# Mutating a minibinder against CDP-paratose 2-epimerase

The target was a bacterial CDP-paratose 2-epimerase.

Target sequence: MHEYYNEIVVPEKIQTVFEFFNTPENLQELMPSFMSFKLLTPGKLETKEGAVFDYIVKVFGIPNRWTTYITDYDPPYSFADIQLKGPNSYWHHVHTFKEVDNGTLVSDHIHYILPFGLIGKLGKAVVMGPLINSLFNHRSKVIKDKFGSV

Starting binder sequence: SDLEAFERFMRYLARFVQVRLRNGLSTRREALRLFRREARRFIRRRGITNPRLRREMFRIIRRFLRRFRR

All structures and outcomes described here were computed rather than measured, and remain unverified predictions.

## Step 1: V19E+E38M

In the model, V19E+E38M appeared to leave the binder far worse at binding the target. In the starting design, binder V19 on helix 1 lay against target Y90, while binder E38 on helix 2 touched target Y69 and hydrogen-bonded to it. The mutant could not be placed reliably on the target. A charge at a nonpolar contact or the loss of a hydrogen bond could each have been responsible. The starting design remained the parent.

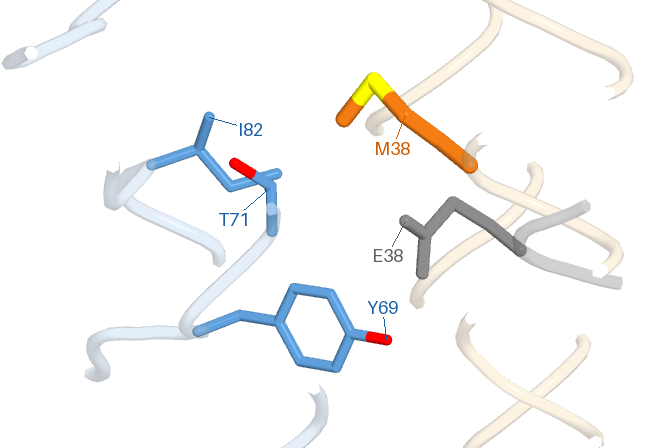
E38M with target Y69, T71 and I82, showing the old side chain in gray, the new one in orange and target residues in blue. The close-ups each come from a single predicted structure, whose polar contacts are dashed; some don't hold up in repeat predictions, and the text doesn't count them.

## Step 2: N23V

Following N23V, the binder was predicted to bind far less tightly than the parent. Binder N23, on helix 1, had rested against target M1, and with valine there the model found no dependable binding arrangement. Valine is nonpolar and branches at its β-carbon, close to the backbone, which may have suited this helix position poorly. The mutation was dropped.

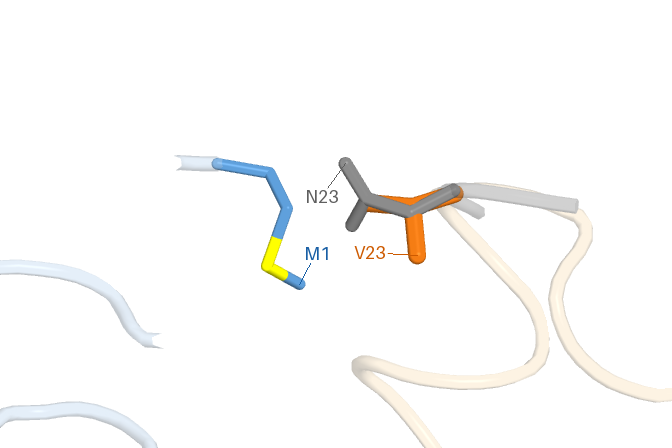
N23V beside target M1.

## Step 3: Y12L+R41V

Following Y12L+R41V, the modelled complex showed improved binding. On helix 1, binder Y12 had lain across target I82, Q83 and L84 and hydrogen-bonded to the Q83 backbone. Leucine gave up that bond and settled against target L84 and K85. On helix 2, V41 kept the arginine's contact with target E49 but lost its hydrogen bond to the target T71 backbone.

Binder R37 also let go of that backbone and gained a salt bridge to target E49, while binder loop residue L25 traded target H111 for M1 and Y90. The smaller side chains may have let the binder seat differently, though neither could be credited alone. This design became the parent.

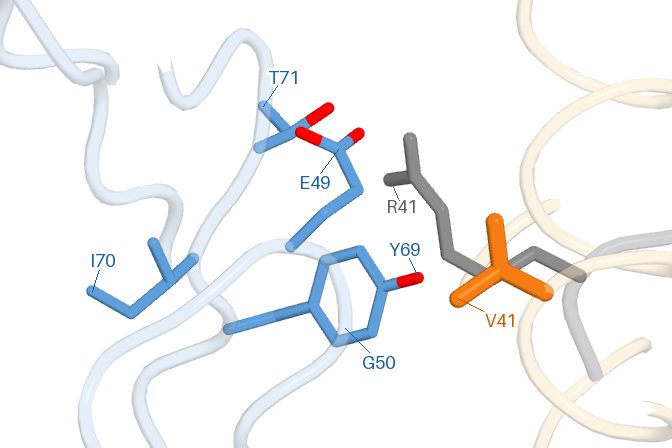
R41V with target E49, G50, Y69, I70 and T71.

## Step 4: F9I+E38N

In the model, F9I+E38N appeared to make the binder much worse at binding. Binder F9, on helix 1, had touched target Y69 and L84, whereas isoleucine met V52 and L84. Binder N38 kept the glutamate's hydrogen bonds to target Y69 and T71, added one from its own backbone to Y69, and removed a negative charge near target E49. However, binder R37 lost its hydrogen bond to target T71 and its salt bridge to D72. Those losses, or the missing aromatic contact with Y69, may have outweighed any gain. The parent was kept.

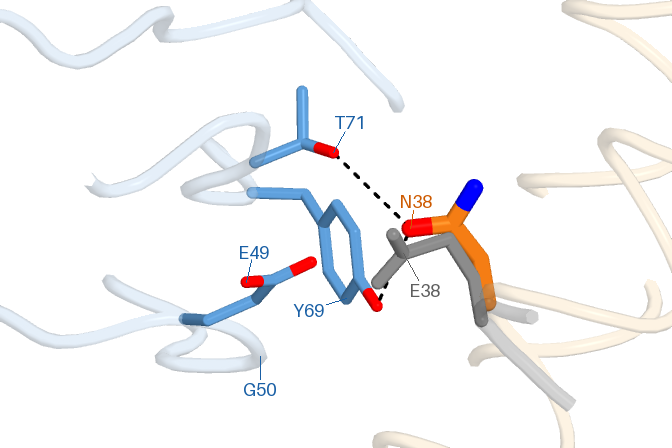
E38N with target E49, G50, Y69 and T71.

## Step 5: E38H

Following E38H, the binder was expected to bind more tightly. The glutamate had held a negative charge close to target E49. Histidine instead nestled against target E49, Y69 and T71, hydrogen-bonding to Y69 and the T71 backbone. Binder R44 gained a salt bridge to target E49, and binder R37 moved its hydrogen bond from the side chain of target T71 to its backbone. Histidine probably suited this acidic patch because it relieved repulsion while remaining polar. E38H was carried forward.

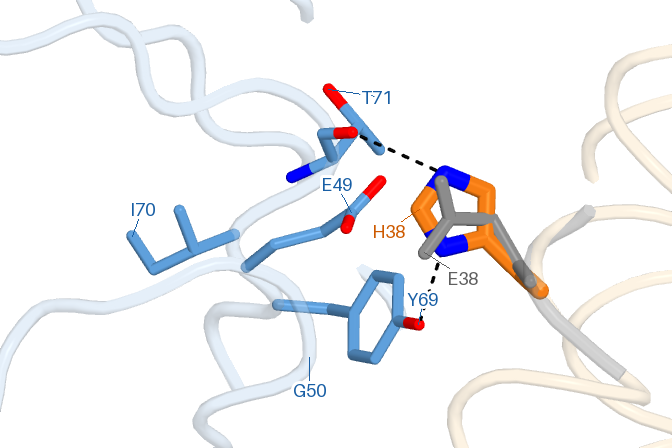
E38H among target E49, G50, Y69, I70 and T71.

## Step 6: H38F

Following H38F, the computed complex showed severely impaired binding. Phenylalanine contacted target Y69, T71 and I82, and its backbone hydrogen-bonded to Y69, but its ring could not replace the histidine's side-chain hydrogen bonds. Binder R37 lost its bond to the target T71 backbone, and binder R44 its salt bridge to target E49. As a single mutation, this suggested that position 38 needed polar atoms and that a ring alone was insufficient. H38 stayed.

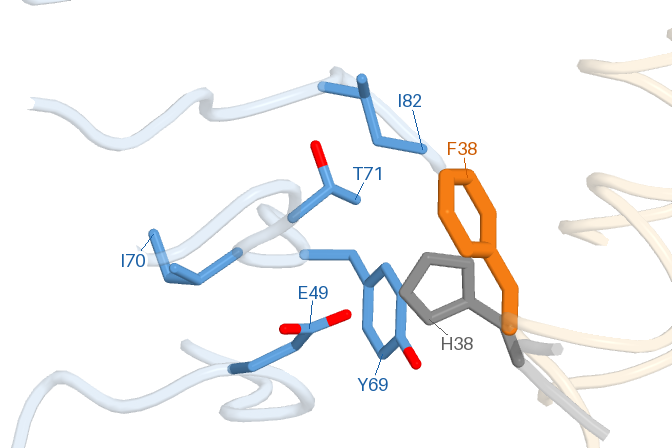
H38F with target E49, Y69, I70, T71 and I82.

## Step 7: F9I+F16S+V19L+R45A

In the model, F9I+F16S+V19L+R45A appeared to leave the binder far less able to bind. In the parent, binder F9 met target Y69 and L84, binder F16 met target I82 and Y90, and binder V19 also touched Y90. Binder R45, on helix 2, lay against target G50 and A51. No trustworthy complex emerged for the mutant. Stripping both phenylalanines from the binding face of helix 1 was a plausible cause, although no mutation was isolated. All were discarded.

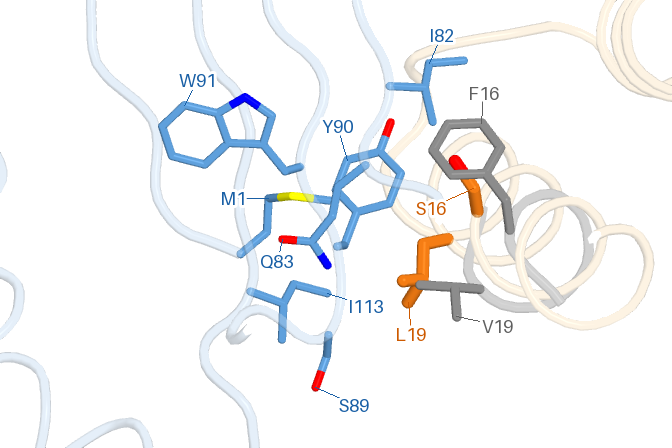
F16S+V19L with target M1, I82, Q83, S89, Y90, W91 and I113.

## Step 8: R8E+R20K+R37K+R45N

Following R8E+R20K+R37K+R45N, the binder was predicted to hold the target more tightly. On helix 1, R8 had made no lasting contact, and E8 only grazed target K85. Binder K20 leaned on target Y90 and hydrogen-bonded to it, as the arginine had. On helix 2, K37 kept the salt bridges to target E49 and D72 but lost the bond to the T71 backbone. Binder N45 exchanged contact with target G50 and A51 for a hydrogen bond to the E49 backbone, while binder H38 stopped touching E49.

The new backbone bond, or a more compatible charge near target K85, may have helped, but the contributions could not be separated. This design became the parent.

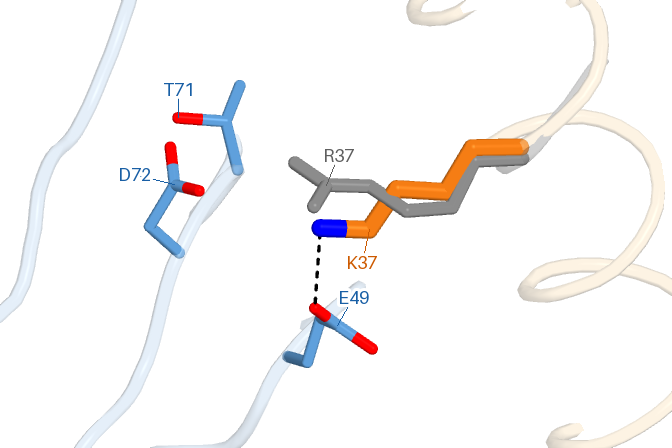
R37K facing target E49, T71 and D72.

## Step 9: F9R+V19N+K37I+R44P

Following F9R+V19N+K37I+R44P, the modelled complex showed greatly impaired binding. Binder R9 touched target V52 in place of Y69 and L84, and binder N19 swapped contact with target Y90 for a hydrogen bond to the S89 backbone. Binder I37 and P44 made no consistent contact, which removed the salt bridges to target E49 and D72. Proline may also have distorted helix 2, where H38 and N45 lost their bonds to the target backbone. New contacts from binder L13, V41 and F42 evidently did not compensate, and the parent stood.

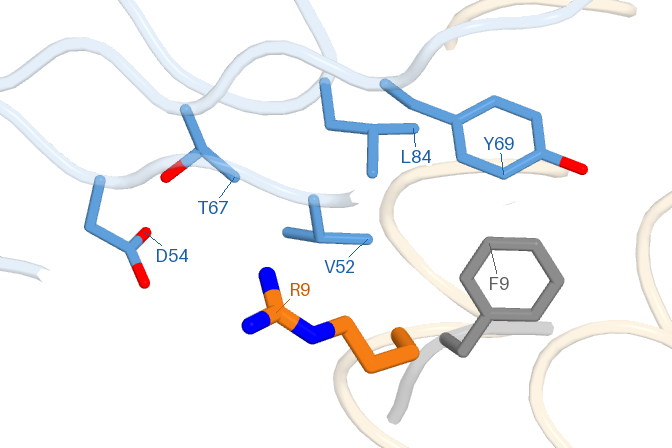
F9R with target V52, D54, T67, Y69 and L84.

## Step 10: L12I

In the model, L12I appeared to leave the binder worse at binding. Leucine had reached target L84 and K85, but isoleucine reached only L84. Further along, binder K20 lost its hydrogen bond to target Y90, and the contacts of binder F16, N23 and L25 shifted. Because leucine and isoleucine are isomers, the cost probably came from shape, with branching near the backbone changing how helix 1 sat. L12 was retained.

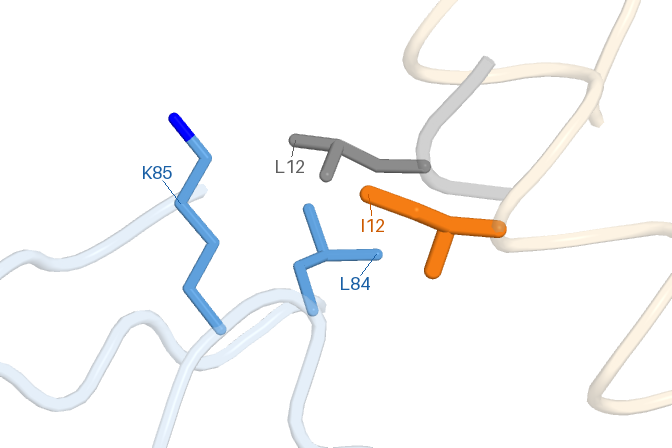
L12I beside target L84 and K85.

## Step 11: V19T+K37R

Following V19T+K37R, the binder was expected to bind about as tightly as the parent. Threonine, similar in shape to valine, stayed against target Y90. Arginine preserved the lysine's salt bridges to target E49 and D72, and binder H38 regained contact with E49. Both replacements seemed to do the same jobs as the residues they replaced, and the parent was unchanged.

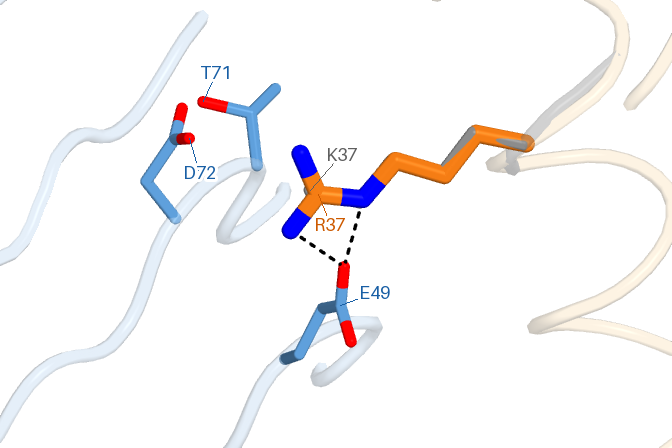
K37R with target E49, T71 and D72.

## Step 12: N23H

Following N23H, the computed complex showed essentially unchanged binding. In this parent, binder N23 lay against target I113, and histidine did likewise. Binder H38 again picked up target E49. Taken with N23V, which was tested in an earlier parent, this suggested that position 23 accepted polar side chains without β-branching. N23H was not carried forward.

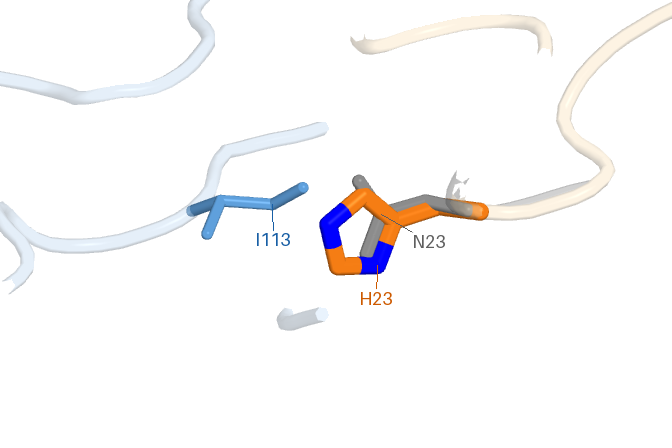
N23H next to target I113.

## Step 13: L12R+K37R

In the model, L12R+K37R appeared to leave the binder no better or worse at binding. Binder R12 maintained contact with target L84 and K85, despite bringing a positive charge near that lysine. Binder R37 kept the salt bridges to target E49 and D72, and binder H38 touched E49. The long aliphatic stem of arginine may have stood in for leucine, implying that reach mattered more than charge at position 12. The parent was kept.

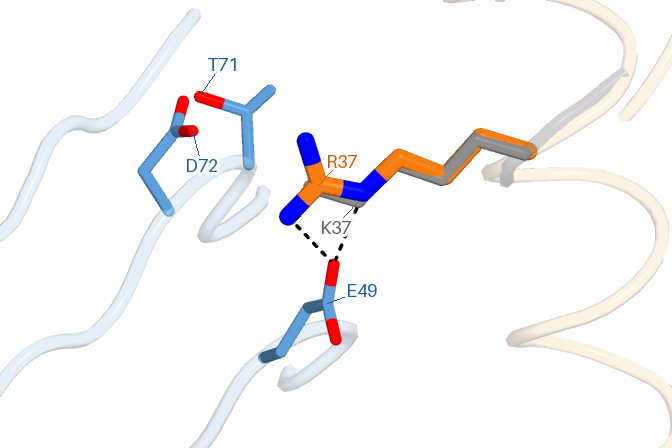
K37R near target E49, T71 and D72.

## Step 14: L12V+K20E

Following L12V+K20E, the binder was predicted to bind much less tightly. Like isoleucine, valine at binder position 12 touched target L84 but missed K85. Binder E20 still contacted target Y90 and hydrogen-bonded to it. Elsewhere, binder N23 left target I113 and binder R44 lost its salt bridge to target E49, although binder F16 and K37 gained contact with target H92 and E49, respectively. The result fitted a penalty for β-branching at position 12. Charge reversal at position 20 may have added to it, but that residue's contacts showed no reason why. Neither mutation was kept.

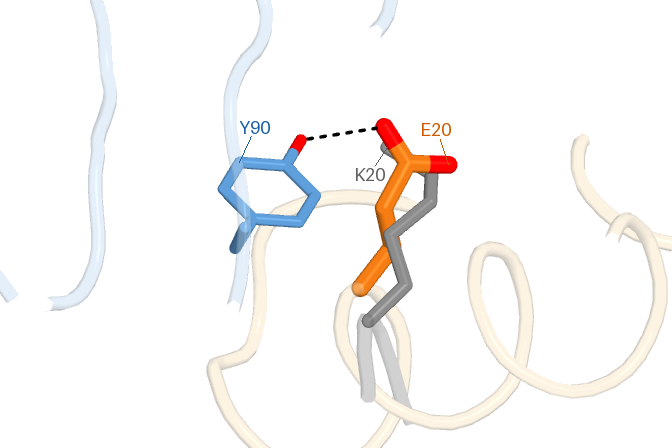
K20E beside target Y90.

## Step 15: F9Y+L25V

Following F9Y+L25V, the modelled complex showed impaired binding. Binder Y9 kept the phenylalanine's contacts with target Y69 and L84 and added a hydrogen bond to Y69. In the binder's loop, L25 had rested on target M1 and Y90, which the shorter valine only brushed. Looser loop packing was one possible cause, and the cost of taking the new hydroxyl out of water was another. The parent stood.

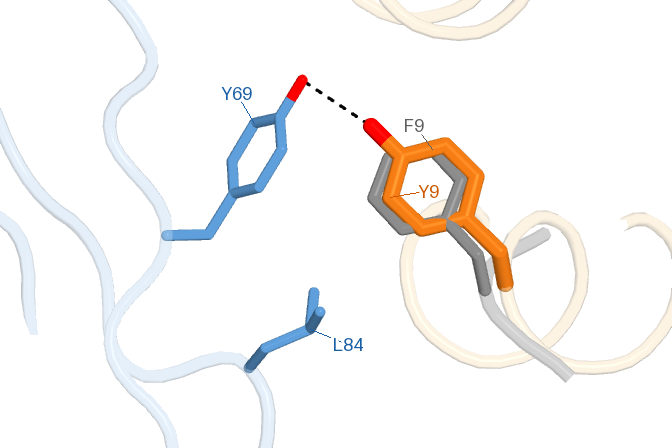
F9Y with target Y69 and L84.

## Step 16: L12V+F16I+H38F+N45D

In the model, L12V+F16I+H38F+N45D appeared to make binding far worse. The mutant had no reliable position on the target, so its contacts could not be read. H38F had already been damaging alone, and L12V had earlier lost target K85. F16I removed the ring lying on target I82 and Y90, while N45D put a negative charge where the binder had bonded to the backbone of acidic target E49. Any of these could have contributed, and none was adopted.

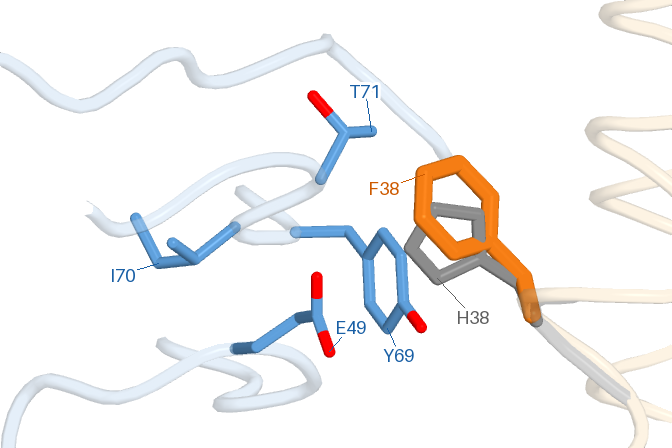
H38F, with the variant laid onto the parent's pose, near target E49, Y69, I70 and T71.

## Step 17: V41R+N45V

Following V41R+N45V, the binder was expected to bind less tightly. Binder V41 had simply touched target E49. Arginine added a salt bridge to it, contact with target G50, and hydrogen bonds to target Y69 and the I70 and T71 backbones. Binder V45, however, lost the asparagine's bond to the E49 backbone and scarcely reached that residue.

Binder K37 also lost its salt bridge to target E49, binder H38 its bond to the target T71 backbone, and binder K20 its bond to target Y90. R41 may have competed with its neighbours for the same partners, though its effect could not be separated from that of N45V. Both mutations were dropped.

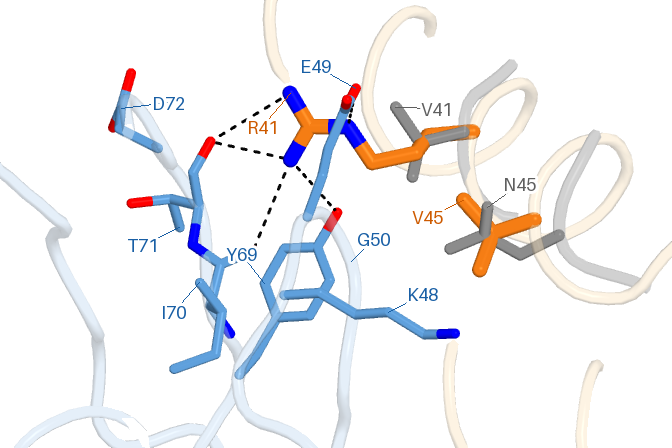
V41R+N45V with target K48, E49, G50, Y69, I70, T71 and D72.

## The final design

The best design was the one from step 8, carrying R8E+Y12L+R20K+R37K+E38H+R41V+R45N, accumulated in steps 3, 5 and 8. It was predicted to bind far better than the starting design, and its interface was modelled with confidence.

Final binder sequence: SDLEAFEEFMRLLARFVQVKLRNGLSTRREALRLFRKHARVFIRNRGITNPRLRREMFRIIRRFLRRFRR

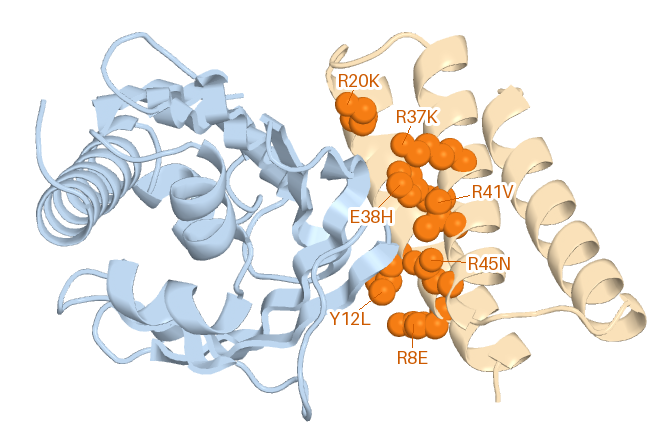
The whole final complex, with the target in pale blue, the binder in pale orange and side chains that differ from the start as orange spheres.

## What this target wants from a binder

Along helix 1 and the following loop, the predictions favored a largely hydrophobic face: binder F9 on target Y69 and L84, binder F16 on target I82 and Y90, and binder L25 on target M1 and Y90. These positions were only changed in combinations, so their individual importance remained an inference. Binder position 12 did best with a side chain reaching both target L84 and K85, as leucine and arginine did. Against target Y90, valine or threonine served at binder position 19 and lysine or arginine at 20. Asparagine or histidine served at 23, beside target I113.

Along helix 2, the predictions favored polar partners for the patch around target E49 and D72. The clearest preference was histidine at binder position 38, hydrogen-bonded to target Y69 and the T71 backbone. Around it, the best design had positive charges at 37 and 44, a compact valine at 41, and an asparagine at 45 that bonded to the target backbone.

Single mutations argued against isoleucine at binder position 12, valine at 23, and glutamate or phenylalanine at 38. Combined mutations also cautioned against removing the rings at 9 and 16, giving up the salt bridges, placing proline in helix 2, or adding a long side chain at 41 whose new bonds might displace those of its neighbours.